The surface this antibody Fv covers on its target, an EfeO-type cupredoxin-like domain-containing protein from Pseudomonadota, is made of beta strands and their neighboring loops. The strands are rich in charged side chains, notably glutamate and lysine, while the loops add nonpolar footholds that include a proline and a phenylalanine.

The target sequence: MTFPKILAVAFATAVLAGAAQAADLPTFQLEMADGVLKPSRIEVPAGQRIKIEVRNTGRGAVEFESVQLRKEKVLAPGAESFVVIAPLSPGEYKFFDDFHQQAQGVIVAK

The starting heavy chain (HC) and light chain (LC): VH: QVQLVQSGAEVKKPGASVKVSCKASGYTSPTDIIHWVRQAPGQGLEWMGRILLGYDNTKYAPRLQDRVTMTRDTSTSTVYMELSSLRSEDTAVYYCARRDKYSMGYWGQGTTVTVSS VL: DVVMTQSPLSLPVTLGQPASISCKSSQSLDYSNRKSTLNWFQQRPGQSPRRLIYWLDDRDSGVPDRFSGSGSGTDFTLKISRVEAEDVGVYYCMQKYGQLFTFGQGTRLEIK

The predicted pose of the binder on its target:
Amino acid sequence: MTFPKILAVAFATAVLAGAAQAADLPTFQLEMADGVLKPSRIEVPAGQRIKIEVRNTGRGAVEFESVQLRKEKVLAPGAESFVVIAPLSPGEYKFFDDFHQQAQGVIVAK
Amino acid sequence: QVQLVQSGAEVKKPGASVKVSCKASGYTSPTDIIHWVRQAPGQGLEWMGRILLGYDNTKYAPRLQDRVTMTRDTSTSTVYMELSSLRSEDTAVYYCARRDKYSMGYWGQGTTVTVSS
Amino acid sequence: DVVMTQSPLSLPVTLGQPASISCKSSQSLDYSNRKSTLNWFQQRPGQSPRRLIYWLDDRDSGVPDRFSGSGSGTDFTLKISRVEAEDVGVYYCMQKYGQLFTFGQGTRLEIK
Repeated sequence: MTFPKILAVAFATAVLAGAAQAADLPTFQLEMADGVLKPSRIEVPAGQRIKIEVRNTGRGAVEFESVQLRKEKVLAPGAESFVVIAPLSPGEYKFFDDFHQQAQGVIVAK
Repeated sequence: QVQLVQSGAEVKKPGASVKVSCKASGYTSPTDIIHWVRQAPGQGLEWMGRILLGYDNTKYAPRLQDRVTMTRDTSTSTVYMELSSLRSEDTAVYYCARRDKYSMGYWGQGTTVTVSS
Repeated sequence: DVVMTQSPLSLPVTLGQPASISCKSSQSLDYSNRKSTLNWFQQRPGQSPRRLIYWLDDRDSGVPDRFSGSGSGTDFTLKISRVEAEDVGVYYCMQKYGQLFTFGQGTRLEIK
């Protein structure tokens, strides 16, 4: 299944001159730890580029993965990273920890 | 630019073990994933397992988990696959493959292992 | 384990004609966040496998646009719109569920 047909829209704020456009995006936090997602439901604005900052606070490797969003990122214990998501139509977009099959979450664009 | 170079062909007797190496070149990261896939003569591909390059994190195919061990030497970007208690059915070409774009995007040249009396 | 079943196992095709290879999974690989993705690989005679398609329908770098993947649920298809001589080889589907990977048994494509 091909993912998403929505064109990426750069979102910039007037926070500071010279700031990277990714640093100005609406930003949401996700903690992943040994099969636990915090939070498991992330509400985001539709129609805007967003950033999800991901931290692995567990003892084993984890993988943020979403088939719908075409995102996949392995994080070692203690690692921090992020994904940037193109503007979403309103709806639900599932994600999960591919190293812990029961850990399921959803990004809700409104 | 990314290359996987495997060790040379092996001939073994039933009951022995074999250890095949796979050296990755190019950009590497501790979270890189290396898979092992084998192919018996005239047969299809069989996934054996995978290992992270920089961490002790392995996953094995259930059918092989009692006989396969994968290890790594992060300083040389090399992984190893060891298969024990060899049988004639283990005669195959053994491939390593590196994850790229969600699956096995780069493949080694293959290592022929022959198990015969 | 998820079992992947390919058909046909042998596929003779006339040059320039379309070809279609089926792959069925023993359980749904729906578009949910449940981690199953479908890939297609080509193995030319005497060579290592080469990835053609990942994430159901994304062509790998350098793969001609005559190759396309499709499907949903338990049923997936690789299509070649116009078979060329260089397409001779064995084609494998592969699925990923969690950190477990399963290949189909392969489809041998030959030129009539």

Residues are numbered sequentially along each chain, without an antibody numbering scheme. Every structure and every effect on binding described here is a computer prediction, with nothing measured. Each step makes a mutation in the baseline, the best design so far.

What does HC Y55R do in CDR-H2? It comes out behind the starting design in the prediction. The tyrosine rests against target A76, whereas the arginine variant cannot be placed on the target with confidence. A flexible, charged side chain is probably a poor substitute for a flat ring against alanine's methyl group.

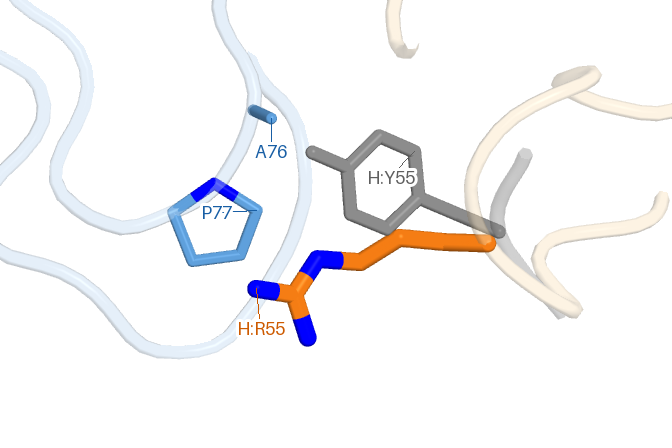
HC Y55R near target A76 and P77, with the old side chain in gray, the new one in orange and target residues in blue. Only one of the repeated predictions is pictured each time, with dashes for its possible hydrogen bonds; the text goes by what most predictions agree on, which may be fewer bonds.

How does HC T31F fare in CDR-H1? The prediction puts it behind the baseline. Threonine sits against target V74 and A76, and with phenylalanine no reliable arrangement of the complex emerges. These target residues are nonpolar, but the space beside them may be too small for a ring.

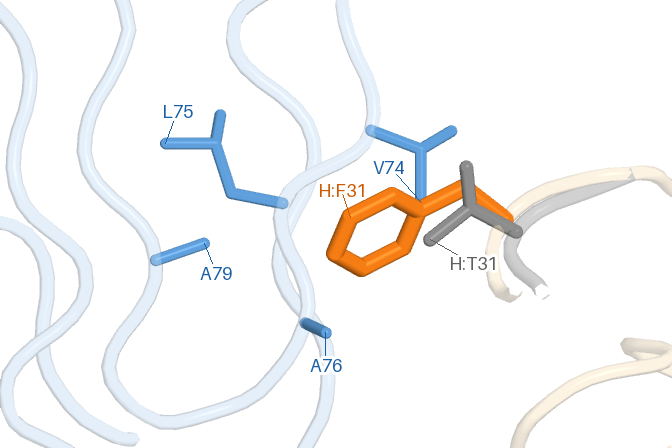
HC T31F laid onto the earlier design's pose, with target V74, L75, A76 and A79.

What about HC L52K, in CDR-H2? This variant comes out behind as well. Leucine leans on the ring of target F99, a natural hydrophobic pairing, and the lysine variant's placement is uncertain. A likely cost is bringing a charge that prefers water up against a nonpolar surface.

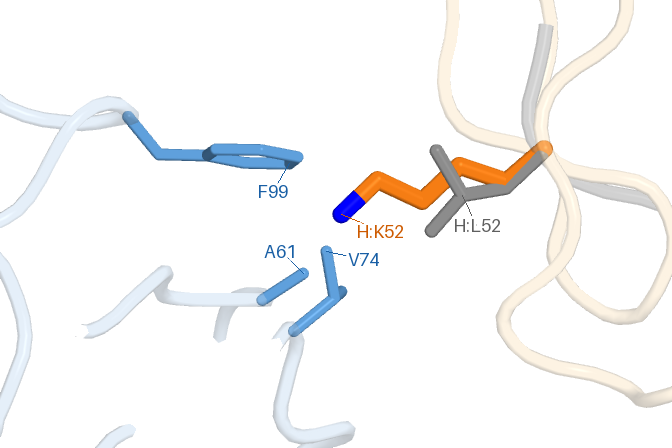
HC L52K superimposed on the earlier design's pose, with target A61, V74 and F99.

Where does LC N33Y, in CDR-L1, leave the design? About level in the prediction, so the asparagine stays. Both side chains lie against target K94, although the binder shifts its position with tyrosine. A ring can suit lysine's long hydrocarbon stem, but here it brings no evident advantage.

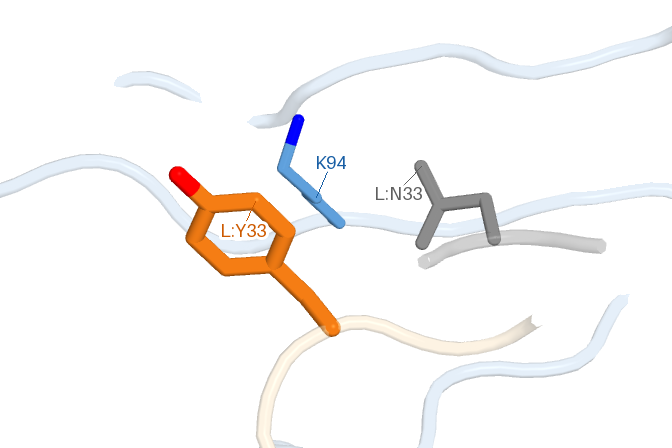
LC N33Y beside target K94, with the old binder laid onto the new pose.

What happens with HC Y102I, in CDR-H3? It comes out far ahead in the prediction and becomes the baseline. The tyrosine touches target E72 and hydrogen-bonds to the backbone of target R70. Isoleucine keeps the E72 contact and gives up that bond. Elsewhere, the backbone of LC W55 now hydrogen-bonds to target R70, LC T37 meets target V67, and HC Y55 reaches target P77. With gains in both chains, a reasonable inference is that the shorter, branched side chain lets the whole Fv settle more snugly, outweighing the lost bond.

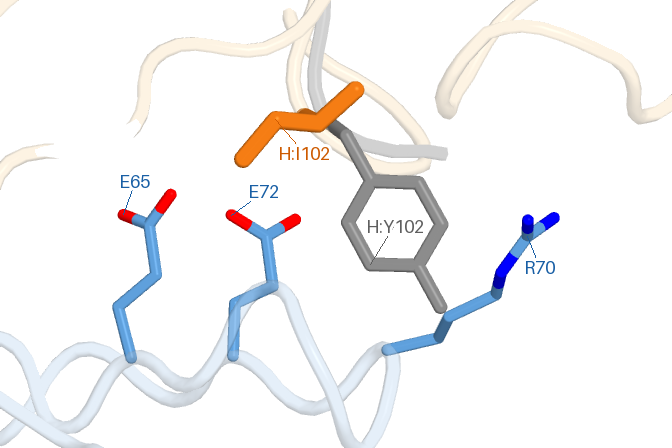
HC Y102I with target E65, R70 and E72.

How does the design respond to LC R34G, in CDR-L1? It falls behind in the prediction, and the arginine is kept. Neither residue has a consistent contact with the target, so the contacts do not explain the result.

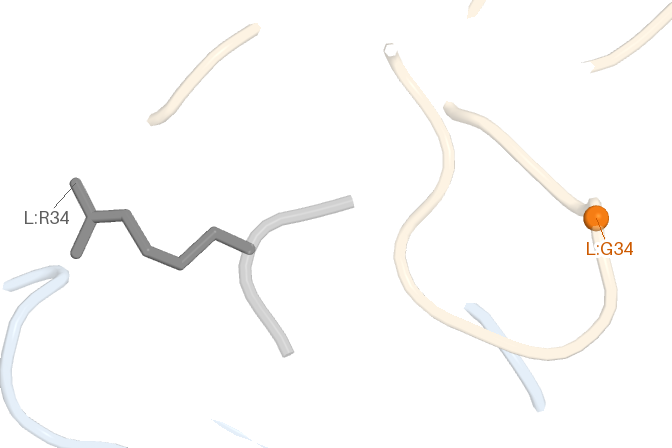
LC R34G, with the old binder laid onto the new pose and no target residue close enough to draw.

What does LC Y31D do in the same loop? The prediction places it ahead, and it joins HC Y102I in the baseline. Neither tyrosine nor aspartate steadily touches the target. Farther away, HC I33 gains a contact with target F99, while LC T37 loses its contact with target V67. The benefit looks indirect: replacing a large ring with a small acid may alter the shape or charge balance of a loop that also carries LC R34 and K35.

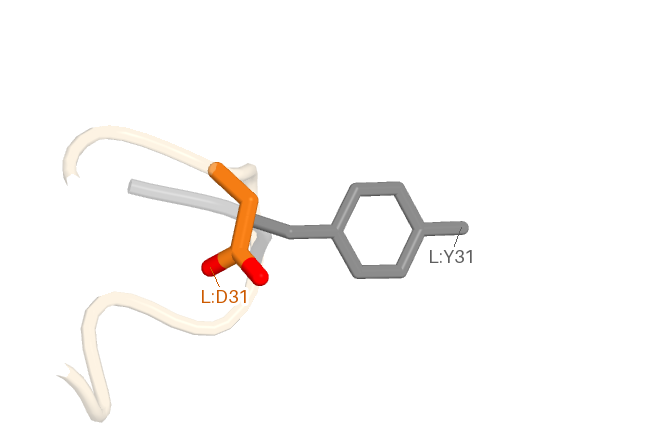
LC Y31D, with no target residue near enough to show.

How does HC R50H, in CDR-H2, compare? It comes out behind the new baseline. Arginine only grazes target F99, and histidine has no lasting target contact. Around it, HC I33 and L52 both lose target F99, and the salt bridge to target E63 passes from HC R99 to LC K96. New contacts of HC R99 with target V74 and LC W55 with target E72 apparently do not compensate.

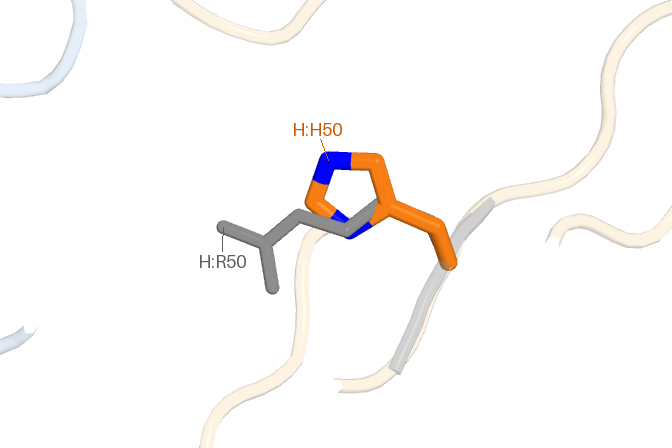
HC R50H, with the old binder superimposed on the new pose and no target residue in drawing range.

And what of HC R50Q? Glutamine, too, ends up behind in the prediction. The faint touch on target F99 disappears, yet HC I102 gains a contact with target E65, and LC Q99 a hydrogen bond to the backbone of target D98. These changes hardly account for a setback. Glutamine is neutral and histidine mostly so, which suggests that arginine's charge or reach matters.

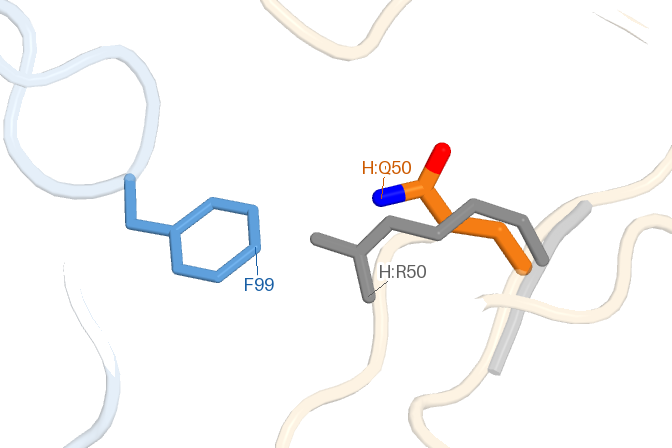
HC R50Q with target F99.

What does LC R34G do on the current baseline? It comes out ahead in the prediction and is carried forward. Here the arginine lies against target Q68, while glycine just brushes target V67 and F96. LC N33 gains packing and a hydrogen bond with target K94, replacing a bond from the backbone of LC S32. HC I102 moves its packing from target E72 to E65, and LC Q99 loses its hydrogen bond to target E63.

The only sequence difference from the earlier attempt is LC Y31D, so the value of this glycine appears to depend on its neighbor. Glycine allows backbone shapes that other residues resist, and that freedom may pay off only with aspartate in the loop.

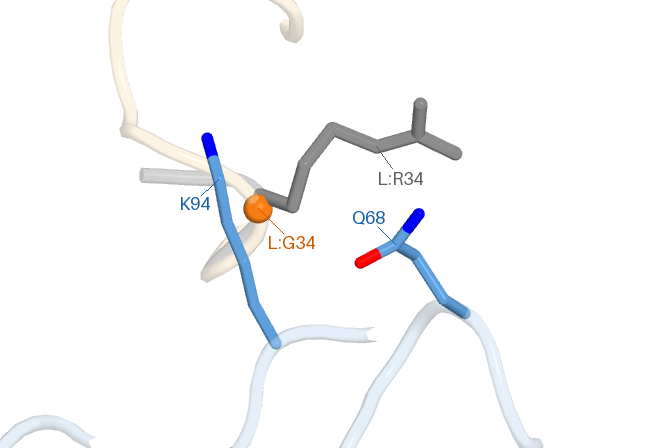
LC R34G with target Q68 and K94.

Where does HC G105A, in CDR-H3, land? It comes out about even with the baseline and is not adopted. Neither residue holds a contact with the target, though LC Q99 trades its packing on target Q101 for F99. The added methyl group seems to be tolerated without being useful.

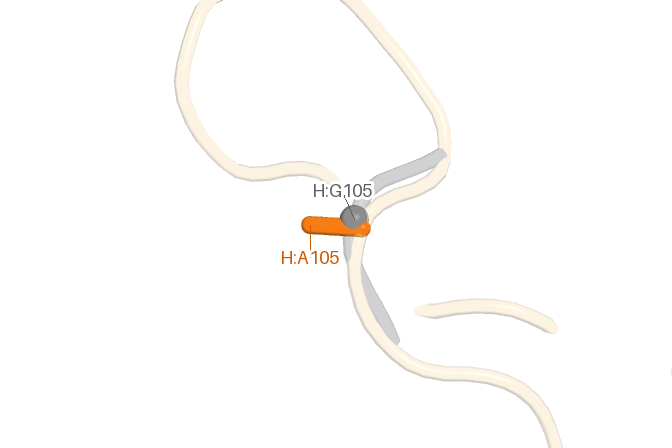
HC G105A, with no target residue close enough to appear.

What follows from HC D100E, in the same loop? The prediction is essentially unchanged, and aspartate stays. Both acids lack a steady target partner. LC Q99 rearranges, leaving target Q101 and the backbone of target D98 to hydrogen-bond with target E63 and D98 and rest on F99. The two arrangements may simply be of similar worth.

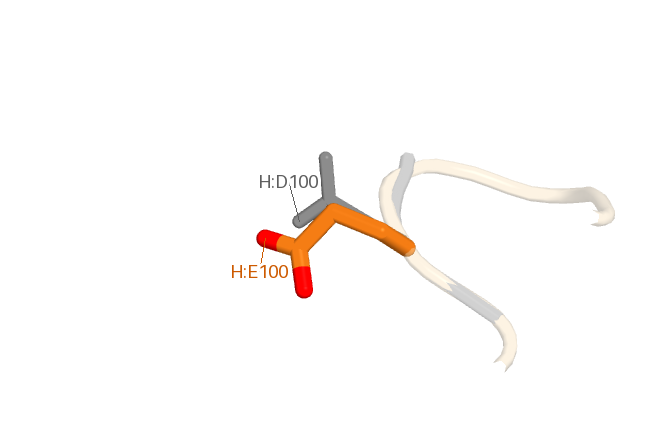
HC D100E, with no target residue within drawing distance.

How does HC R50W fare? It comes out far behind in the prediction. Tryptophan does pack against target F99, which arginine only skims, and HC I102 regains its packing on target E72, so added contact is a poor guide here. Histidine, glutamine and tryptophan differ widely in shape, but all give up a dependable positive charge. That charge may complement the acidic target surface, and tryptophan's bulk could add a penalty of its own.

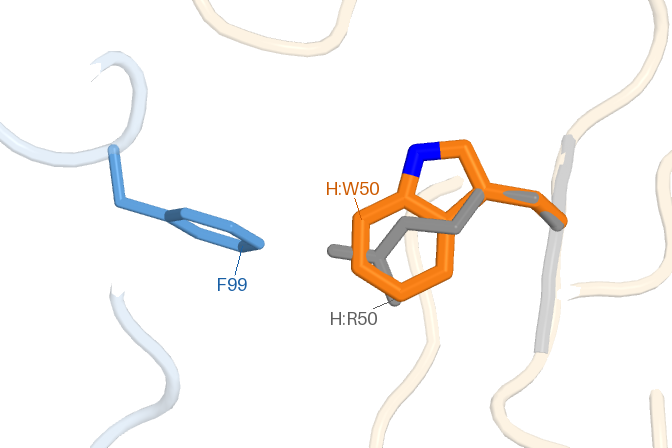
HC R50W beside target F99, with the old binder laid onto the new pose.

What is the effect of LC G98D, in CDR-L3? The prediction leaves it far behind the baseline. Glycine lightly touches target D98 and Q101, while aspartate packs against Q101 and forms hydrogen bonds involving both residues' backbones. The binder also shifts. HC Y55 loses target P77, HC I102 loses target E65, and LC N33 loses its hydrogen bond to target K94. In exchange, the backbone of HC K101 bonds to target E72, and LC N33 and K35 meet target Q68 and V67, respectively. Plausibly, the new side chain crowds a tight spot and brings like charges together near target D98, displacing the Fv.

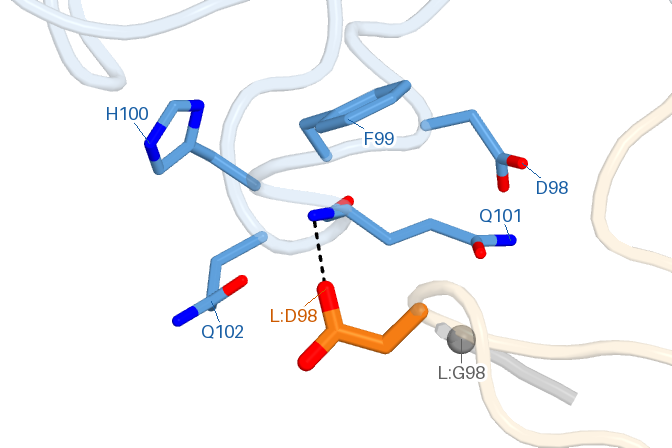
LC G98D with target D98, F99, H100, Q101 and Q102, the old binder laid onto the new pose.

What does HC Y55F do? It comes out roughly level in the prediction, so tyrosine remains. Both rings lie against target A76 and P77. Taken with the arginine variant, this suggests that the ring does the work and the hydroxyl is dispensable.

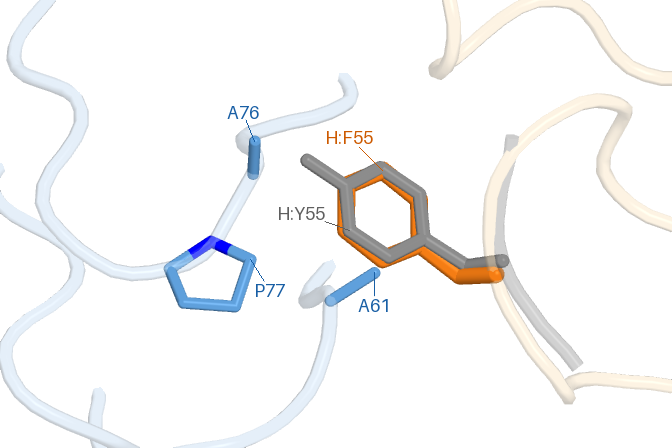
HC Y55F with target A61, A76 and P77.

The best design of the series combines HC Y102I with LC Y31D/R34G. It comes out far ahead of the start in the prediction, and its interface is modelled with confidence.

Its sequence: VH: QVQLVQSGAEVKKPGASVKVSCKASGYTSPTDIIHWVRQAPGQGLEWMGRILLGYDNTKYAPRLQDRVTMTRDTSTSTVYMELSSLRSEDTAVYYCARRDKISMGYWGQGTTVTVSS VL: DVVMTQSPLSLPVTLGQPASISCKSSQSLDDSNGKSTLNWFQQRPGQSPRRLIYWLDDRDSGVPDRFSGSGSGTDFTLKISRVEAEDVGVYYCMQKYGQLFTFGQGTRLEIK

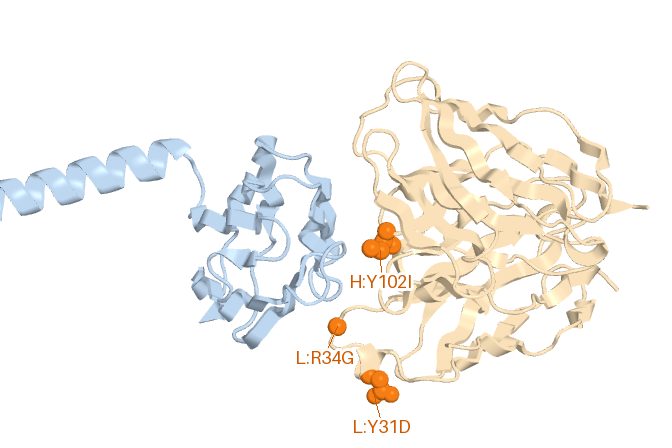
The whole final complex, with the target in pale blue, the binder in pale orange and the side chains that differ from the start as orange spheres.

For this target, the predictions favor a binder that answers the charged residues with opposite charges. HC R99 forms salt bridges with target E63 and E72, LC K96 with target E65 and D98, and LC D57 and D58 with target R70, though no step tests these positions directly. Around them, LC W55 lies across target V67, R70 and K71. Polar side chains add hydrogen bonds: LC N33 to target K94 and Q104, and LC K35 and Q99 to the target backbone at Q101 and D98, respectively.

On the nonpolar footholds, the predictions favor uncharged side chains of fitting size: a small residue at HC 31 against target V74 and A76, aliphatic ones at HC 33 and 52 against target F99, and an aromatic ring at HC 55 over target A76 and P77. They prefer compact isoleucine to tyrosine at HC 102. Positions with little direct contact count too, with arginine favored at HC 50, glycine at LC 98, aspartate at LC 31, and glycine at LC 34 once that aspartate is present.

The changes predicted to be worth avoiding are a positive charge at HC 52 or 55, a bulky ring at HC 31, replacement of the arginine at HC 50, and an acid at LC 98, even where the new side chain makes more contact with the target.